Shaping a minibinder against a DUF1508 protein

A tyrosine lies among the strands of the target, a DUF1508 domain-containing protein from Roseobacteraceae. Its ring shares the binding surface with a phenylalanine, several aliphatic side chains and a scattering of acidic groups.

The target sequence is: MDGAAKVVDSSLSQAVYVDGFVFDVFIYRLDGDATWTLEVVDEVGGAHIWTTDFASDLDALAAAQTAIRKVGPVAFMSDDGEPTAS

The starting design, an 86-residue minibinder that meets this surface with helices 2 and 3, is: QPESAAARLERWLREQERILGPVRAARLARGIREVYDREMEEFLRRLEEKGEPTEEEERELEEYEEFKVVLYVFIRDTRRRWGAAQ

All structures and binding outcomes here are computer predictions, not measurements. Each candidate makes one or more replacements in the binder and is compared with the running best, initially the starting design.

The first candidate combines p.Arg30Ala, p.Lys68Glu and p.Arg79Tyr, and is predicted to impair binding severely. In the starting design, Arg30 on helix 2 forms a salt bridge with target Glu39, while Lys68 and Arg79 on helix 3 pair with target Asp9 and Glu82. The candidate has no reliable pose, but removing so much positive charge opposite an acidic surface is a plausible cause.

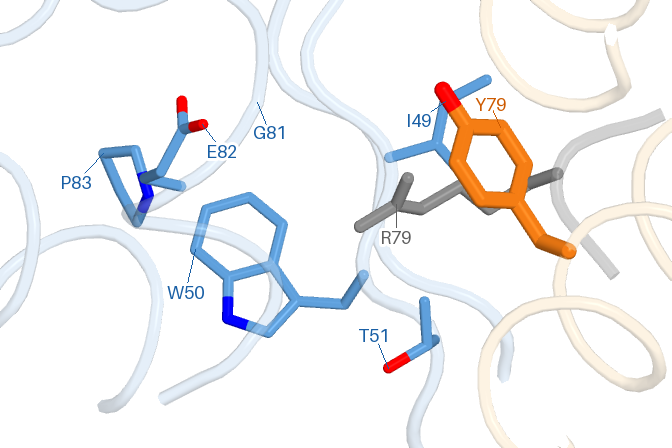
The p.Arg79Tyr replacement, with the old side chain gray, the new one orange, and target residues including Ile49, Thr51 and Glu82 blue. Dashes in these pictures mark polar contacts in a single prediction; a bond that most other predictions lack is treated as absent in the text.

Together, p.Arg33Tyr, p.Val73Asn and p.Arg76Met are predicted to impair binding. Arg33 on helix 2 lies against target Phe26 and pairs with Glu39. On helix 3, Val73 and Arg76 cover target Leu30, with Arg76 also reaching Thr37 and Asp33. The new contacts are uncertain, though neutral side chains cannot preserve salt bridges, and asparagine may be too polar beside a leucine.

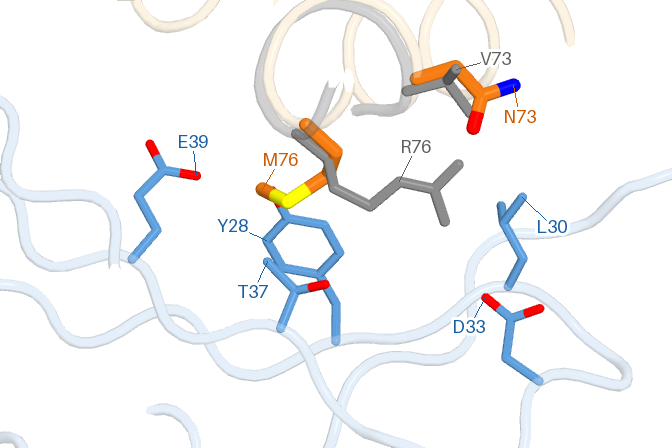
Replacements p.Arg76Met and p.Val73Asn, laid onto the earlier pose near target Leu30, Asp33 and Thr37.

Impaired binding is also the prediction for p.Arg27Thr, p.Arg30Leu and p.Tyr72Phe. Arg27 on helix 2 donates a hydrogen bond to the backbone of target Gly45, and Tyr72 on helix 3 rests on target Val7 and Tyr28. The candidate shortens residue 27, removes the charge facing target Glu39 and deletes a hydroxyl. Without a dependable pose, these effects cannot be separated.

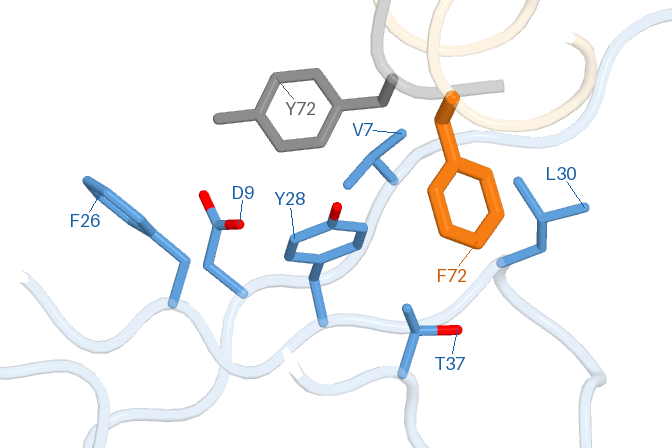
The p.Tyr72Phe replacement with target Val7, Phe26 and Tyr28.

With p.Ile75Tyr, p.Arg76Asn and p.Arg79Lys, all on helix 3, predicted binding is greatly impaired. Ile75 only grazes target Tyr28, Glu39 and Ile49, while Arg79 hydrogen-bonds to the Ile49 backbone. A bulky ring at 75 might crowd the strands as the shorter residue 76 withdraws from them, but no trustworthy structure confirms this.

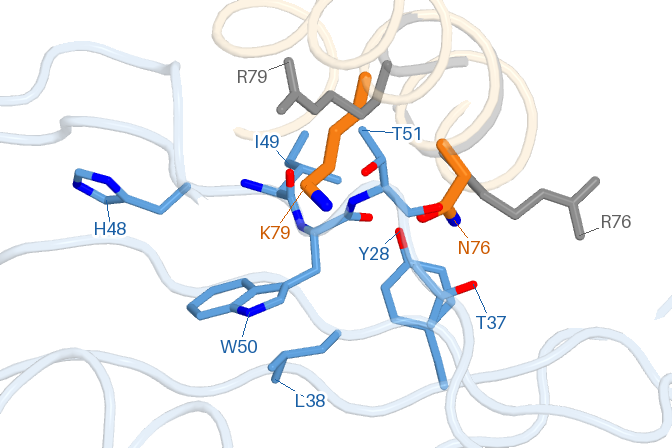
Replacements p.Arg79Lys and p.Arg76Asn, laid onto the earlier pose near target Thr37, Ile49 and Thr51.

The set p.Lys68Tyr, p.Val73Tyr and p.Arg76Phe is predicted to impair binding sharply. Aromatic rings replace side chains that touch target Val7, Leu30 and Thr37 and pair with Asp9 and Asp33. Their placement is unresolved. Lysine and arginine may suit this surface because each offers both a flexible hydrocarbon stem and a charged tip.

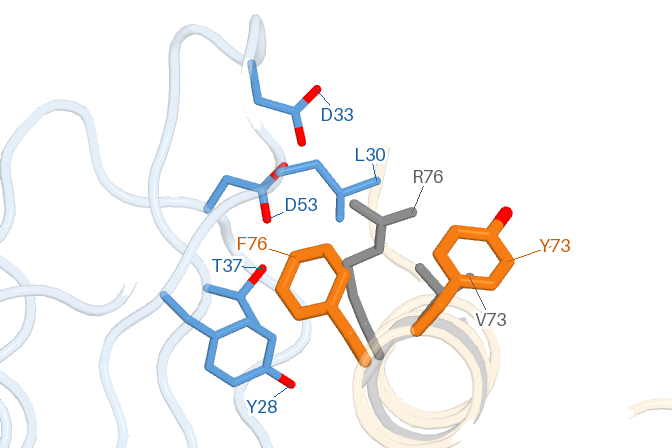
Replacements p.Arg76Phe and p.Val73Tyr, laid onto the earlier pose near target Leu30, Asp33 and Thr37.

On its own, p.Gly83Leu is predicted to improve binding greatly, and this candidate becomes the running best. Gly83, near the end of helix 3, has no lasting target contact, and leucine merely brushes target Thr51. The pose shifts, however: binder Arg30 and Arg79 gain hydrogen bonds to the target backbone at Gly45 and Gly81, while Arg76 loses Asp33 and Arg79 leaves Thr51. So light a touch hardly explains the gain. Leucine favors helices much more than glycine does, so it may steady the helix end and help reseat the binder.

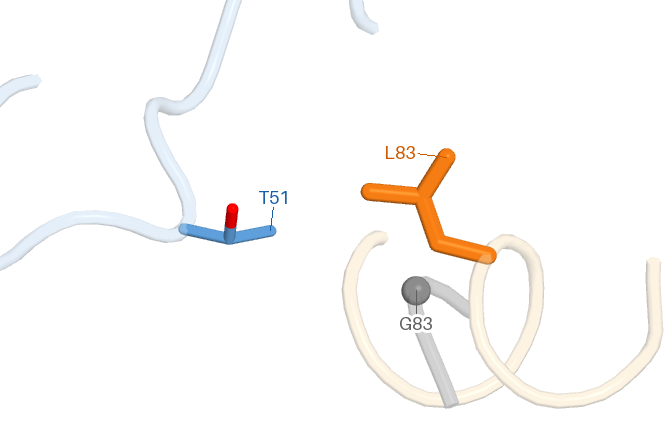
The p.Gly83Leu replacement with target Thr51.

Adding p.Arg33Ile, p.Arg76Gly and p.Arg79Glu is predicted to impair binding heavily. In the running best, Arg33 pairs with target Glu39, Arg76 leans on Thr37, and Arg79 spans Ile49, Gly81 and Glu82. No clear pose emerges. Losing the Glu39 pairing or loosening helix 3 with glycine could be responsible, and the result need not count against every replacement.

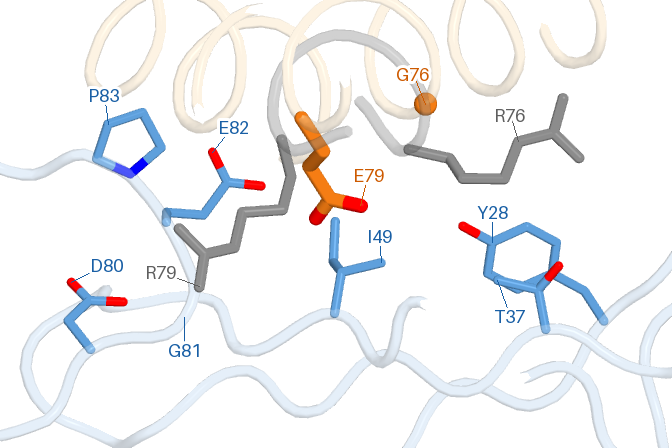
Replacements p.Arg79Glu and p.Arg76Gly, laid onto the earlier pose near target Thr37, Ile49 and Glu82.

For p.Ala26Asn, p.Arg30Tyr and p.Tyr72Arg, the prediction is a large impairment of binding. Ala26 on helix 2 skims target Glu82, which in the shifted pose pairs with binder Arg30. Tyrosine cannot keep that salt bridge, and arginine at 72 probably fits target Val7 and Tyr28 less well than a ring does, although the new arrangement is unknown.

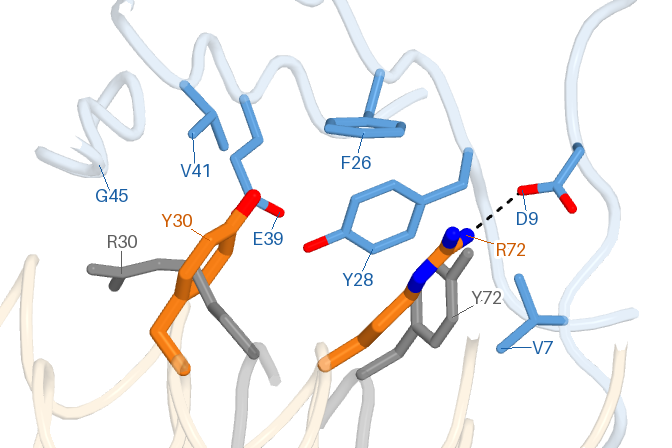
Replacements p.Arg30Tyr and p.Tyr72Arg with target Val7, Tyr28, Glu39 and Gly45.

A candidate carrying p.Arg33Asn, p.Glu65Thr and p.Ile75Arg is predicted to impair binding severely. Glu65 on helix 3 only just reaches target Lys6, and Ile75 is similarly marginal. The firmest contacts at stake are those of Arg33 with target Phe26 and Glu39, but with the pose undetermined, crowding by the long arginine at 75 is also possible.

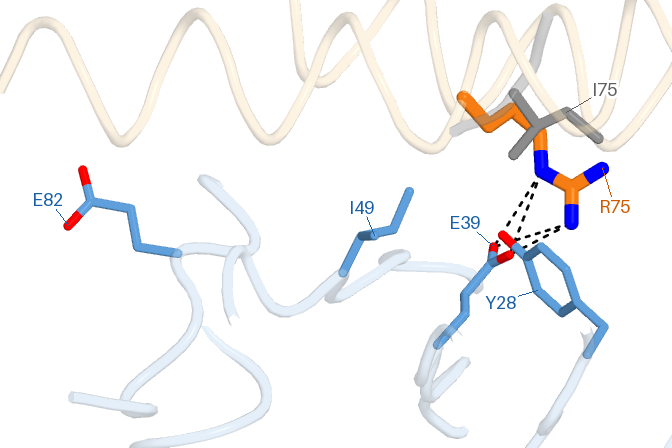
The p.Ile75Arg replacement with target Tyr28, Glu39 and Ile49.

Made alone, p.Tyr72Phe is predicted to impair binding greatly. Phenylalanine retains the ring that lies on target Val7 and Tyr28, yet the binder no longer settles into a convincing pose. This isolates the tyrosine hydroxyl as important to the prediction. The packing contacts do not explain why, and a polar role for the hydroxyl remains an inference.

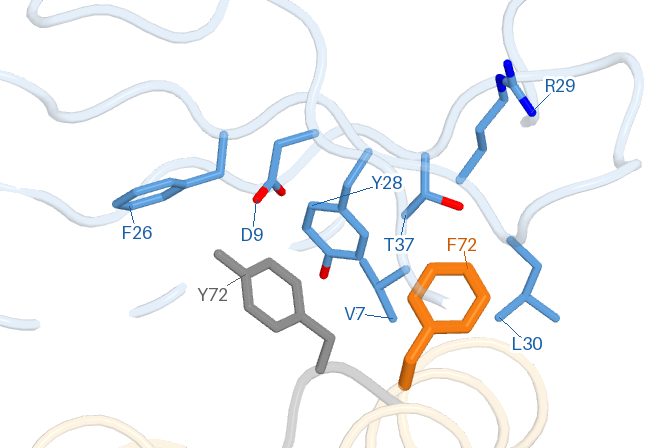
The p.Tyr72Phe replacement with target Val7, Asp9, Phe26 and Tyr28.

Combining p.Val23Gln, p.Tyr72Asn and p.Arg80Ser strongly impairs predicted binding. Val23 on helix 2 touches target Pro83 and Thr84, and Arg80 on helix 3 forms a salt bridge with target Asp53. The new side chains cannot be placed with confidence. Given the sensitivity of position 72, losing its whole ring may be enough, and serine also forfeits the Asp53 pairing.

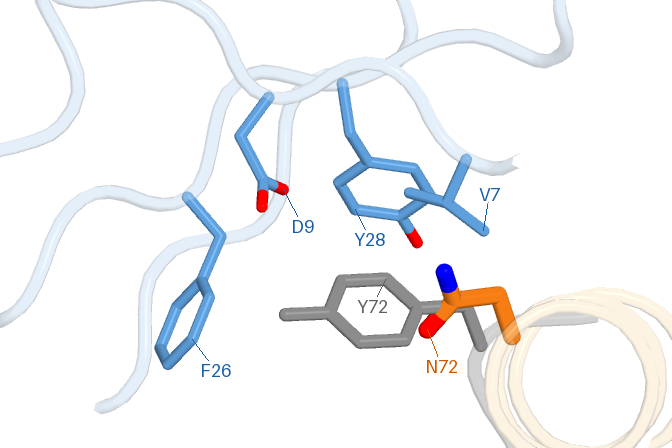
The p.Tyr72Asn replacement, laid onto the earlier pose near target Val7, Phe26 and Tyr28.

The set p.Arg27Leu, p.Val69Leu and p.Arg79Gln is predicted to improve binding, and all three enter the running best. On helix 3, Val69 touches target Lys6, whereas the longer leucine reaches the nonpolar Ala5 and Val7. Leu27 gives up the hydrogen bond to target Gly45, and Gln79 keeps Ile49 but releases Gly81 and Glu82. Elsewhere, the backbone of binder Tyr72 gains a hydrogen bond to target Tyr28, and Val23 leaves target Pro83. Better hydrophobic packing may outweigh the losses, though no replacement is tested alone.

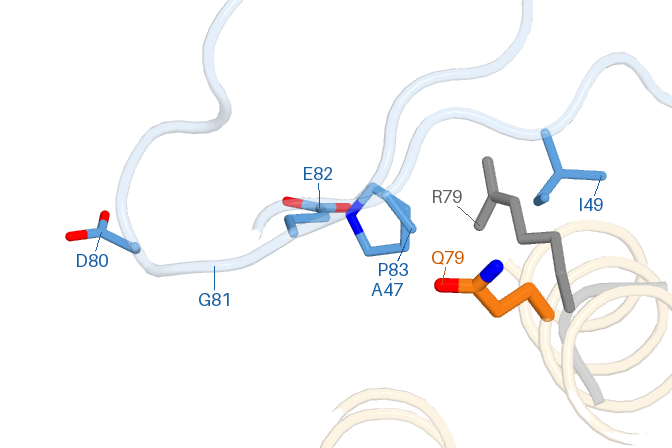
The p.Arg79Gln replacement with target Ile49, Gly81 and Glu82.

With p.Val23Arg, p.Leu27Arg and p.Gln79Glu, binding is predicted to improve, giving a new running best. Where Val23 has no stable partner, arginine forms a salt bridge with target Asp80. The restored Arg27 lies against target Gly45 and hydrogen-bonds to the backbones of Val44 and Gly45. Glu79 rests on target Ile49 just as glutamine does, which suggests that the long, hydrogen-donating arginines supply the gain. Glutamate at 79, earlier part of an unfavorable set, is evidently tolerated here.

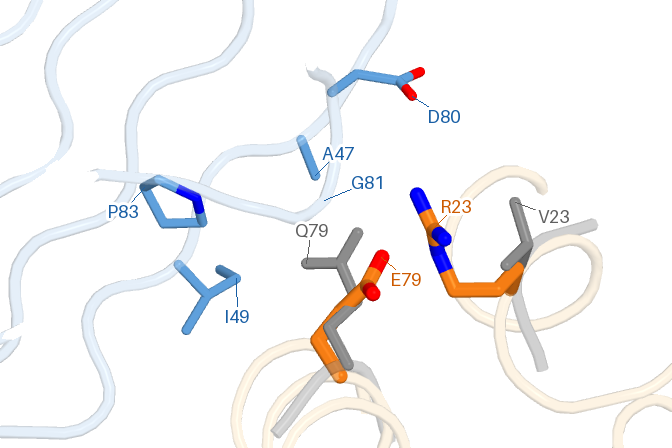
Replacements p.Gln79Glu and p.Val23Arg with target Ile49 and Asp80.

Together, p.Arg23Gln, p.Leu69Phe and p.Arg76Ala are predicted to impair binding sharply. Glutamine lacks the charge to pair with target Asp80, phenylalanine may be too bulky where leucine meets Ala5 and Val7, and alanine probably falls short of Thr37. No firm pose is available to distinguish these explanations.

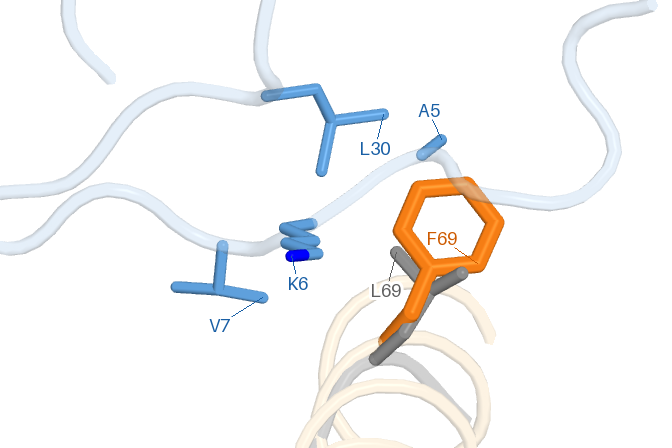
The p.Leu69Phe replacement, laid onto the earlier pose near target Ala5, Lys6 and Val7.

The single replacement p.Arg80Ser severely impairs predicted binding. In the running best, Arg80 stretches across target Ile49 and Thr51, hydrogen-bonds to the Trp50 backbone and pairs with Asp53. Serine has neither that reach nor that charge, which likely explains why the candidate lacks a well-defined pose.

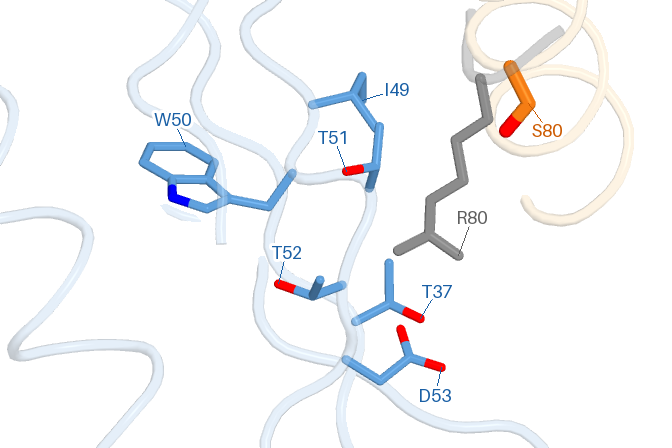
The p.Arg80Ser replacement, laid onto the earlier pose near target Ile49, Trp50, Thr51 and Asp53.

For p.Glu65Lys, p.Lys68Tyr and p.Tyr72Glu, binding is predicted to be greatly impaired. Binder Glu65 and Lys68 form salt bridges with target Lys6 and Asp9, beside Tyr72 on target Val7, Phe26 and Tyr28. The new geometry is uncertain, but lysine at 65 would face a like charge, the Asp9 pairing would vanish, and a carboxylate would meet a largely nonpolar patch.

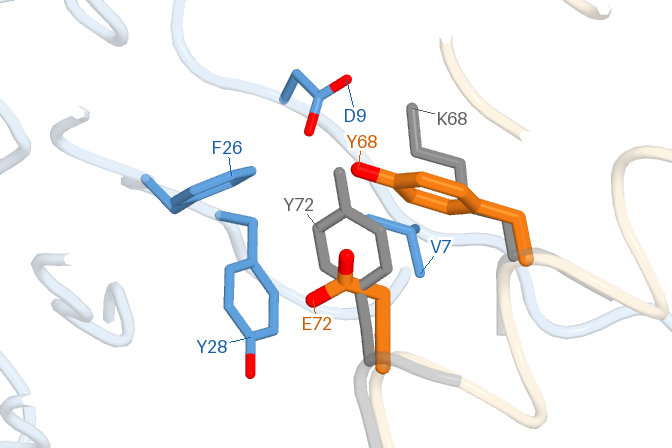
Replacements p.Tyr72Glu and p.Lys68Tyr, laid onto the earlier pose near target Val7, Asp9, Phe26 and Tyr28.

The best design overall carries p.Val23Arg, p.Val69Leu, p.Arg79Glu and p.Gly83Leu. It has a confidently modelled interface and is predicted to bind far better than the start.

Its sequence is: QPESAAARLERWLREQERILGPRRAARLARGIREVYDREMEEFLRRLEEKGEPTEEEERELEEYEEFKLVLYVFIRDTERRWLAAQ

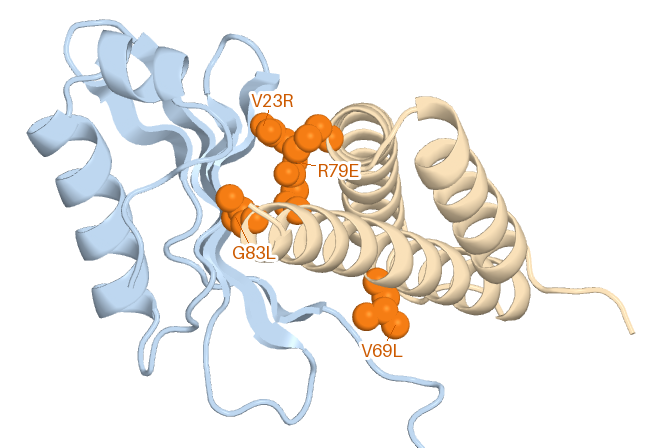
The whole final complex, with the target pale blue, the binder pale orange, and side chains that differ from the start as orange spheres.

The predictions favor a binder whose helix 3 presents tyrosine at 72, hydroxyl included, to target Val7, Phe26 and Tyr28, and arginine at 80 to the target stretch from Ile49 to Asp53. They also prefer leucine to glycine at 83. These three preferences rest on single replacements and are the best supported.

Contacts and combined replacements further suggest aliphatic side chains at binder positions 69 and 73, facing target Ala5, Val7 and Leu30, and a long one at 76 to reach Thr37. Around them, charges are best matched: binder Arg23, Arg33, Glu65 and Lys68 meet target Asp80, Glu39, Lys6 and Asp9, respectively. Arginines at 27 and 30 suit the target backbone around Gly45, while position 79 touches Ile49 without needing a positive charge. The predictions argue against replacing Tyr72 or shortening Arg80 and, less certainly, against stripping the paired charges or adding bulky rings at 68, 69, 73, 75 and 76.